# Mutating a nanobody against a DUF2922 protein

A glutamate stands out from a helix of this DUF2922 domain-containing protein from Lactobacillaceae, a charged side chain among alanines and isoleucines, with strand leucines nearby. The binder was a nanobody, numbered here sequentially along its chain.

Target sequence: MKTLKLRYQGTKKKHTLSLNDVNENLDDATVRAAMNEIKEAALIQKDNEVYYVKPLSANYTETIVTPIFDDTEVTAEE

Starting nanobody: QVQLVETGGGLVQPGGSLRLSCTASGFTVSLYSMTWYRQAPGKQRELVAVITSILGYTNYTDSVRGRFTISRDNTKNMVYLQMNSLKPEDTAVYYCNVRYSSSWGQGTQVTVSS

Predicted starting complex, target first:
Amino acid sequence: MKTLKLRYQGTKKKHTLSLNDVNENLDDATVRAAMNEIKEAALIQKDNEVYYVKPLSANYTETIVTPIFDDTEVTAEE
Amino acid sequence: QVQLVETGGGLVQPGGSLRLSCTASGFTVSLYSMTWYRQAPGKQRELVAVITSILGYTNYTDSVRGRFTISRDNTKNMVYLQMNSLKPEDTAVYYCNVRYSSSWGQGTQVTVSS
């Protein structure tokens, strides 16, 4: 399952916004538009730092688990 | 013509909950960032919550974070604001809008009082 990772420069440091259960086939233009939307939405948050100021990068991350052994539901068979 | 009709307000005791609804016509809510605002007597209208169009990212003003939840139902062309743990300071007329629009509905009154 892929996670969309959006990296921004904030007012103090860099931040990553991670989104699960999103479309896994978004293109460059769509992701850039989405990141600008999120930047504009972050302005209603009055914290010591604004996290999502300048879009830096975006990528999908996927973890692949290859099972070797799994006895978590072992039942005794006769 | 853009129209927005807010419903679901009322009188509620502190600690109570309300769910506000925003019915939009003249545009498709899923294509735009949608925002809830509120205006208390004698104060300027303030942003409360936003939901973005493309990824559905939500954000809130600090005073309601953790208590309010914005959502939308694209099949009904509606936006909602679930308000929990209500406080007297939440008393206001609540408005929804598409961001940057100057077209406003009549709003819905929320009153939090013992």
């Amino acid at each position: 399952m892929k996670t969309l990772k959006l990296r921004y420069q904030g007012t103090k440091k860099k931040h990553t916004l991670s989104l699960n259960d999103v479309n896994e086939n978004l293109d460059d233009a769509t992701v850039r538009a989405a990141m600008n939307e999120i930047k504009e939405a972050a302005l209603i948050q009055k914290d010591n730092e604004v996290y999502y100021v300048k879009p830096l990068s975006a990528n999908y991350t996927e973890t692949i688990v290859t099972p070797i052994f799994d006895d978590t539901e072992v039942t005794a068979e006769e | 013509q853009v129209q927005l009709v807010e419903t679901g307000g009322g009188l509620v005791q502190p600690g109570g909950s309300l769910r506000l609804s925003c019915t939009a016509s003249g545009f498709t809510v899923s294509l735009y960032s949608m925002t809830w605002y509120r205006q208390a007597p004698g104060k300027q209208r303030e942003l409360v919550a936003v939901i973005t169009s493309i990824l559905g990212y939500t954000n809130y003003t600090d005073s309601v974070r953790g208590r309010f939840t914005i959502s939308r139902d694209n099949t009904k062309n509606m936006v909602y604001l679930q308000m929990n743990s209500l406080k007297p300071e939440d008393t206001a007329v609540y408005y929804c809008n598409v961001r940057y629009s100057s077209s406003w509905g009549q709003g819905t009154q929320v009153t939090v009082s013992s």

Nothing was measured at the bench; all structures and binding effects are computational predictions.

That glutamate, the target's E37, began with hydrogen bonds to the nanobody's S33 in CDR1 and to S53 and I54 in CDR2. Every mutation below is in the nanobody, and each mutant was built on, and compared with, the best design so far.

## N59A

N59, in CDR2, hydrogen-bonded to the backbone of the target's A41 and lay against its I44. Trimming it to alanine was predicted to stabilize the complex, and the mutation was carried forward. A59 packed against the target's A41, I44 and Q45. Nearby, the nanobody's Y60 gained a backbone hydrogen bond to Q45, and its R65 a salt bridge to the target's D47. The smaller side chain probably let the surfaces settle closer.

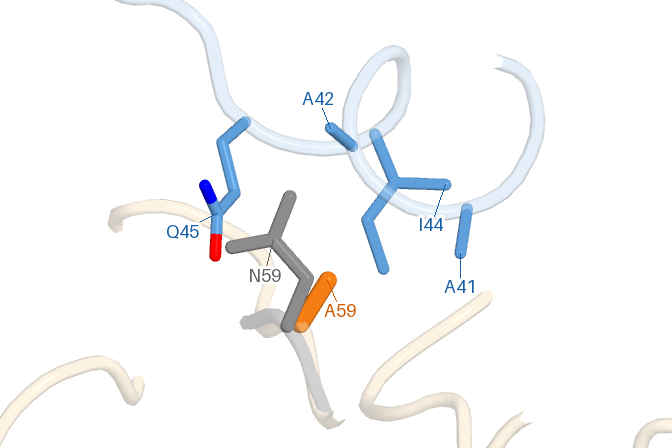
N59A beside the target's A41, I44 and Q45, with the old side chain gray, the new one orange and the target's residues blue. Throughout, dashed lines are the polar contacts of just the one model drawn; only those that persist from model to model count as bonds in the text.

## S33N, T52S, L55M and Y57R

S33 and T52 both met the target's E37, while L55 and Y57 covered a hydrophobic patch including its L4, L17, L19 and I38. Changing all four gave a large predicted loss, with no reliable binding mode. Arginine may have suited that greasy surface poorly, though its effect was not isolated.

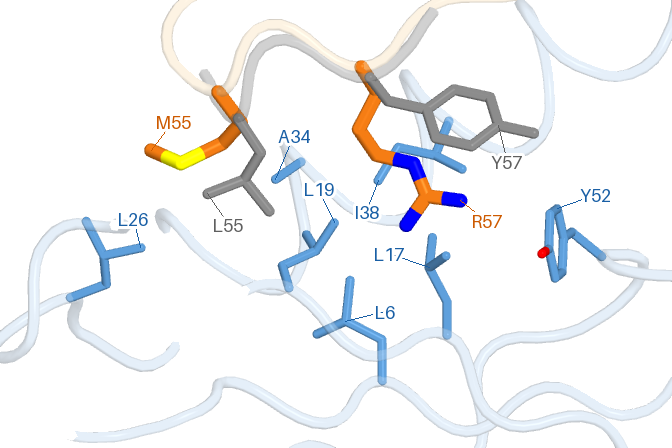
L55M and Y57R, laid onto the earlier design's pose, near the target's L17, L19 and I38.

## Y57W

The ring of Y57 rested on the target's L17, I38, A41 and Y52. With tryptophan there, the mutant underperformed in silico. W57 kept these partners except A41, and the nanobody's V50, I54 and L55 each lost some packing, although its R99 gained a salt bridge to the target's E40. In this setting, the larger ring seems to have disturbed its neighbors.

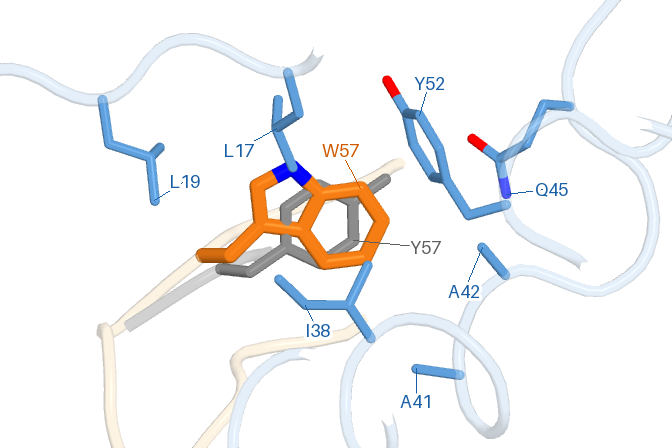
Y57W among the target's L17, I38, A41 and Y52.

## S33F, S53D, I54S and L55F

S33, S53 and the backbone of I54 hydrogen-bonded to the target's E37, and I54 and L55 packed around its A34. The substitutions were computed to be strongly unfavorable, and the nanobody could not be placed with confidence. An aspartate next to E37 would invite charge repulsion, one of several possible causes.

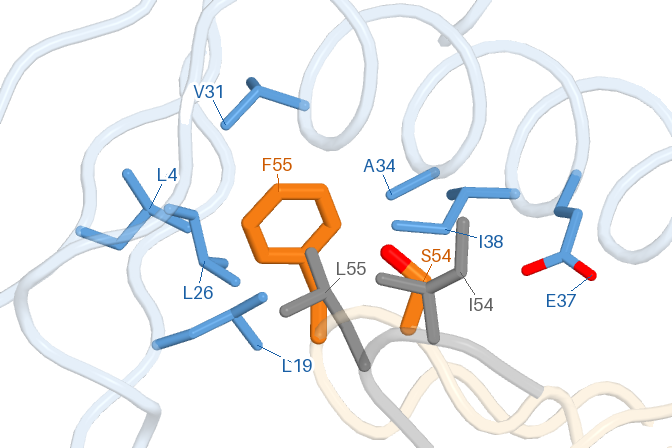
L55F and I54S, laid onto the earlier design's pose, near the target's L19, A34 and E37.

## S33G, I54R, Y57R and A59I

These positions followed the target's helix, with S33 at E37, I54 over T30, A33 and A34, and Y57 and A59 at A41. The mutant was predicted to destabilize the complex severely, and its orientation was uncertain. Two arginines on a largely nonpolar face may have been costly.

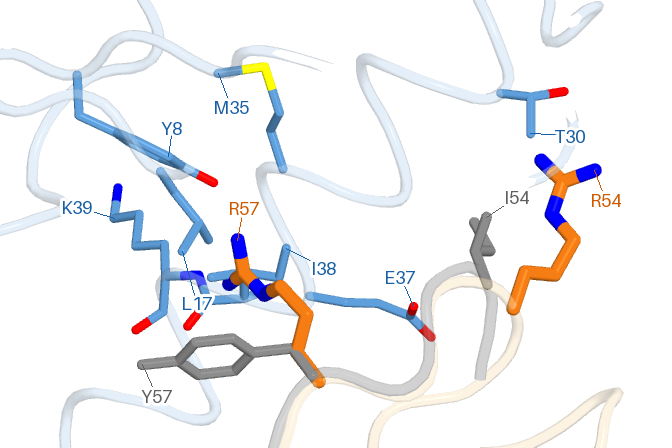
Y57R and I54R, laid onto the earlier design's pose, near the target's L17, T30, E37 and I38.

## V50T, S53K, Y57H and A59L

V50, Y57 and A59 surrounded the target's A41, and S53 bonded to its E37. Here the mutant underperformed badly in silico. No dependable pose emerged, so lysine could not be shown to pair with E37. Threonine and histidine may have made the packing surface too polar.

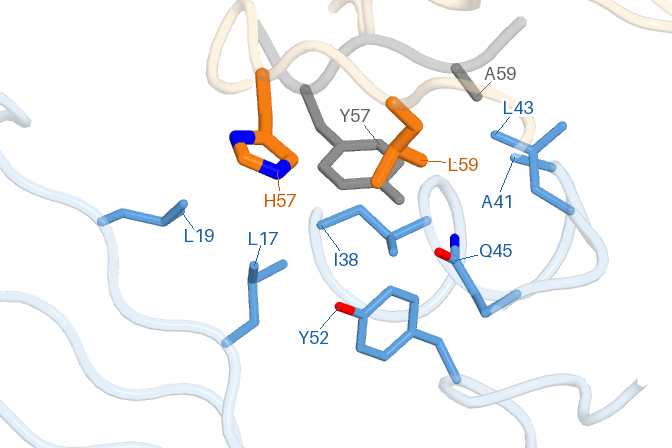
Y57H and A59L near the target's L17, I38, A41 and Q45.

## R99L

R99, in CDR3, only grazed the target's E40. Leucine was computed to be about neutral and was not kept. L99 found no lasting partner, while the nanobody's framework L47 picked up packing on the target's I44. The arginine's charge apparently contributed little.

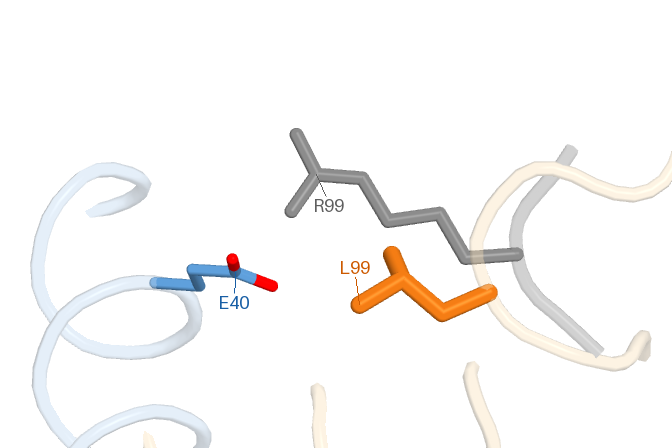
R99L beside the target's E40.

## S33N

The hydroxyl of S33 hydrogen-bonded to the target's E37. Exchanging it for an amide brought a predicted loss. N33 hardly reached E37, the nanobody's S53 lost its side-chain bond to that glutamate, and V50 and I54 lost some packing. Asparagine can donate hydrogen bonds, but its geometry probably did not fit here.

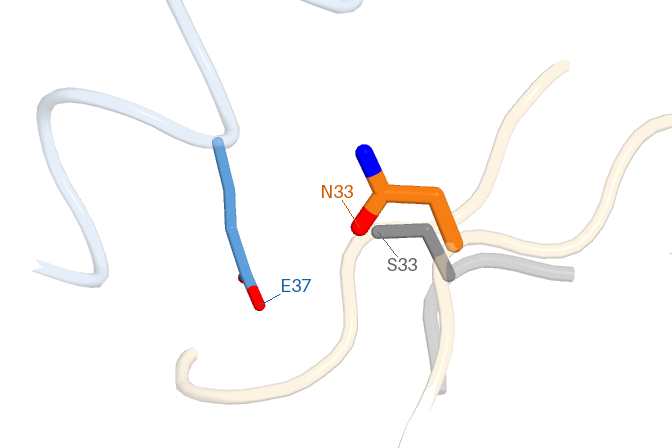
S33N beside the target's E37.

## S33I, L55I, Y57Q and R99P

S33 bonded to the target's E37, L55 and Y57 covered its strand leucines, and R99 brushed its E40. Together the mutations were computed to be highly unfavorable, leaving no trustworthy complex. Losing the aromatic ring or constraining CDR3 with proline could each have contributed.

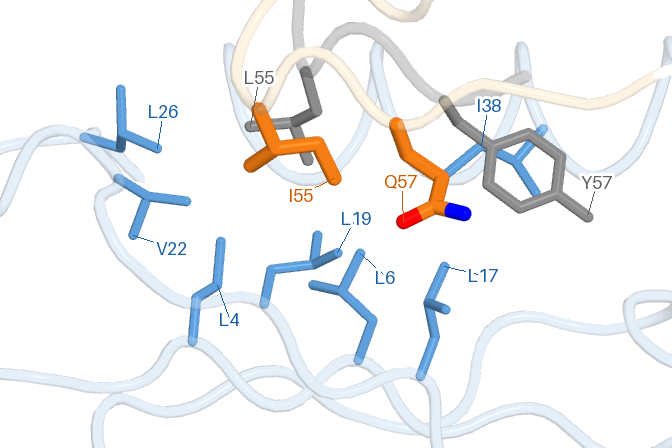
L55I and Y57Q near the target's L4, L17, L19 and I38.

## T52N, I54S, Y57V and T58L

In CDR2, T52, I54 and Y57 packed along the target's helix around E37 and I38, while T58 skimmed its Q45. A steep predicted loss followed, without a well-defined pose. Shrinking both I54 and Y57 plausibly removed too much nonpolar surface.

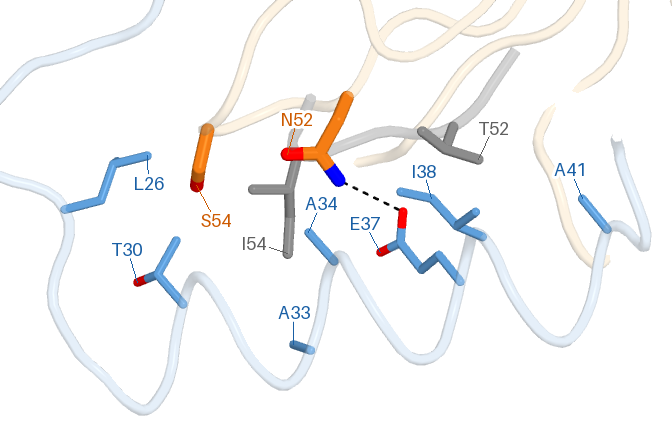
I54S and T52N near the target's A33, A34, E37 and I38.

## S33M, S53A, Y57W and R99L

S33 and S53 offered hydroxyls to the target's E37, Y57 lay on its hydrophobic patch, and R99 scarcely met its E40. This mutant outperformed the best design so far in silico, and all four mutations were carried forward.

M33 packed on the target's E37 and A41, and A53 retained the backbone hydrogen bond to E37. W57 kept the tyrosine's partners and added the target's A42, while L99 made no steady contact. The nanobody's L47 gained packing on I44, and its Y60 lost the bond to Q45.

Nonpolar packing may have more than repaid the lost hydroxyl bonds, which must compete with water. Since Y57W alone was a predicted loss and R99L alone neutral, the gain presumably needed S33M, S53A or both, but no single mutation can take the credit.

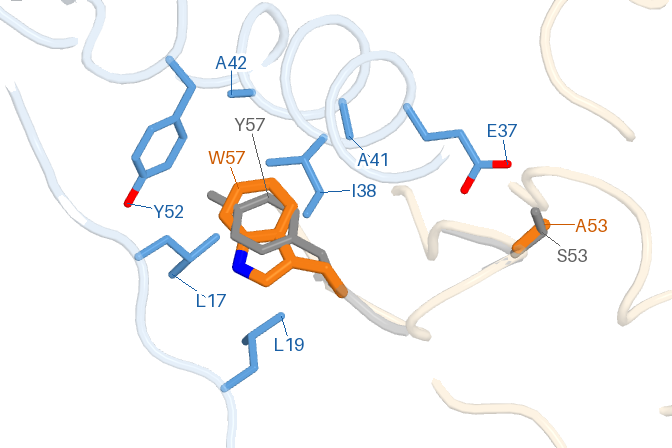
Y57W and S53A near the target's L17, E37, I38, A41 and A42.

## A59Y

A59 now sat against the target's A41 and Q45. Tyrosine was predicted to destabilize the complex. Y59 hydrogen-bonded to the target's D47 but left A41, and the nanobody lost contacts from I54 to T30, W57 to A42 and Y100 to E40. The bulky ring probably shifted the whole interface.

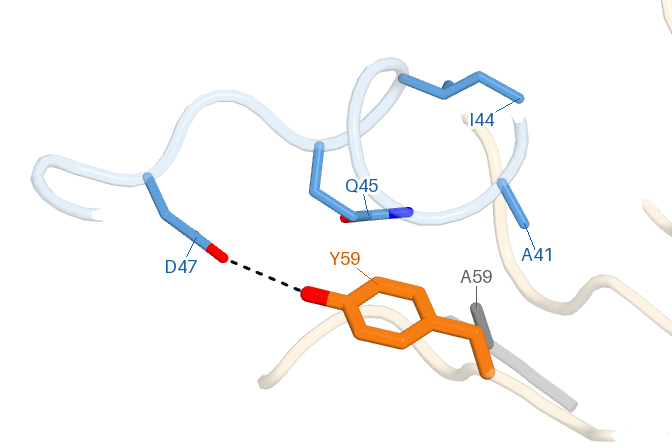
A59Y beside the target's A41, Q45 and D47.

## T52H, I54T, L55M and A59G

T52 and I54 packed on the target's helix at E37, L55 on its L4 and L19, and A59 on its A41. Replacing them produced a heavy predicted loss and no convincing docked arrangement. Several close fits changed at once, so the cause remained unresolved.

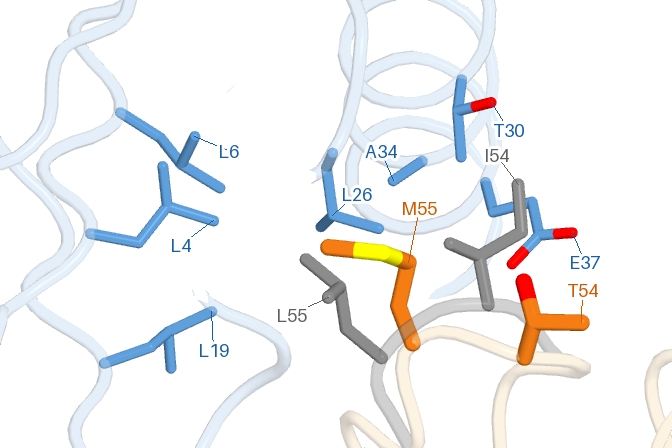
L55M and I54T, laid onto the earlier design's pose, near the target's L4, L19, A34 and E37.

## L55S, W57Y, L99K and Y100M

L55 and W57 covered the target's hydrophobic patch, L99 had no steady partner, and Y100 hydrogen-bonded to the target's E40. The mutant fell far behind in silico, and its placement was unreliable. Serine would leave the target's leucines uncovered and methionine lacks the tyrosine hydroxyl, so either might have mattered.

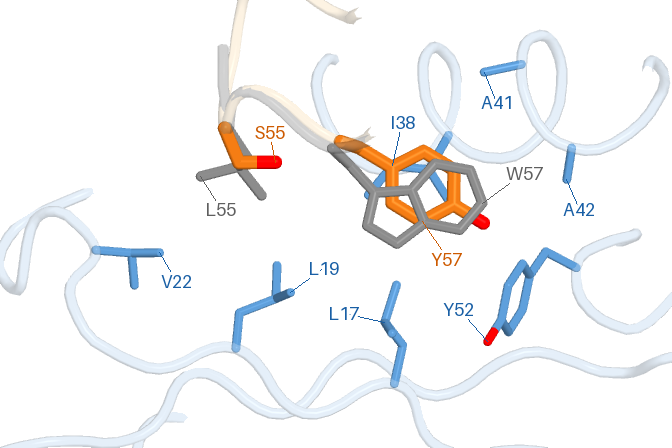
W57Y and L55S, laid onto the earlier design's pose, near the target's L17, L19 and I38.

## L55F

L55 nestled against the target's L4, L19 and A34. Phenylalanine was computed to be unfavorable, even though F55 kept those partners and also reached the target's V22 and L26. The contacts did not explain this result.

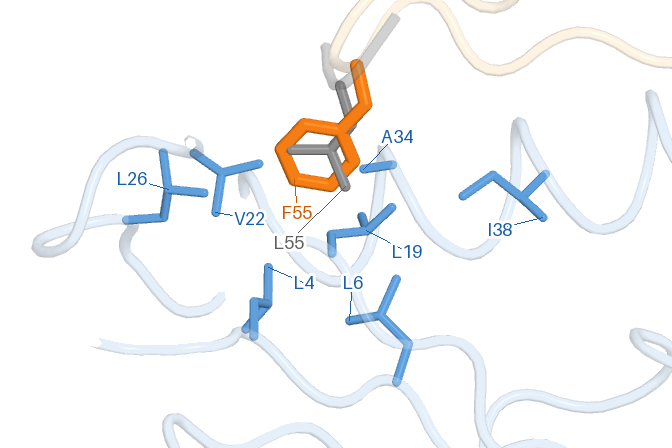
L55F among the target's L4, L19, V22, L26 and A34.

## M33R, A59N, Y100H and S102D

M33 and A59 both packed on the target's A41, Y100 bonded to its E40, and S102 had no regular contact. The combination was predicted to destabilize the complex greatly. R33 formed a salt bridge with E40, and N59 hydrogen-bonded to Q45 and the backbone of A41. However, H100 and D102 found no stable partners, and the nanobody's I54 slipped off the target's T30 and its packing on E37. The new polar bonds apparently did not make up for what was lost.

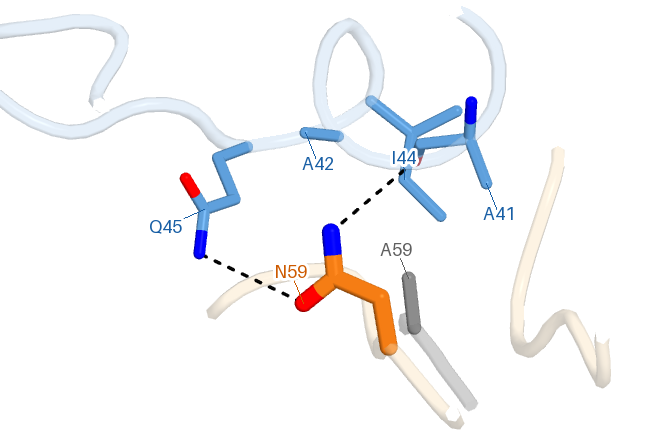
A59N beside the target's A41, I44 and Q45.

## What this target wants from a binder

The best design overall carried S33M, S53A, Y57W, N59A and R99L. It far outperformed the starting nanobody in silico, with a confidently modelled interface.

Final nanobody: QVQLVETGGGLVQPGGSLRLSCTASGFTVSLYMMTWYRQAPGKQRELVAVITAILGWTAYTDSVRGRFTISRDNTKNMVYLQMNSLKPEDTAVYYCNVLYSSSWGQGTQVTVSS

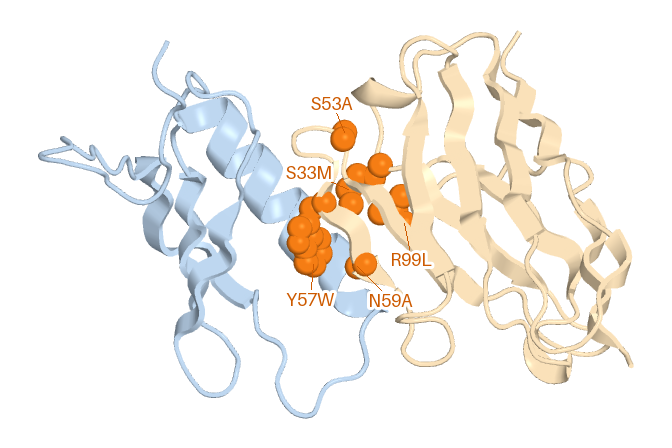
The whole final complex, with the target pale blue, the nanobody pale orange and the side chains that differ from the start as orange spheres.

The predictions favor a mostly nonpolar CDR2 that holds the target's E37 through backbone hydrogen bonds from positions 53 and 54. The nanobody's V50, T52 and I54 pack along the helix, and its L55 and W57 reach the strand leucines. Leucine is preferred to phenylalanine at 55, and small alanine to asparagine or tyrosine at 59. Tryptophan at 57 was favored only in company with M33, A53 and L99. At the rim, the nanobody's R65 pairs with the target's D47 and its Y100 with E40, while position 99 appears to need no charge.

The predictions argue against asparagine at 33, bulk at 59, and sets of mutations that put charged or polar side chains at 54, 55 or 57, although those were never tested singly. An extra salt bridge, hydrogen bond or packing contact did not by itself ensure a predicted gain.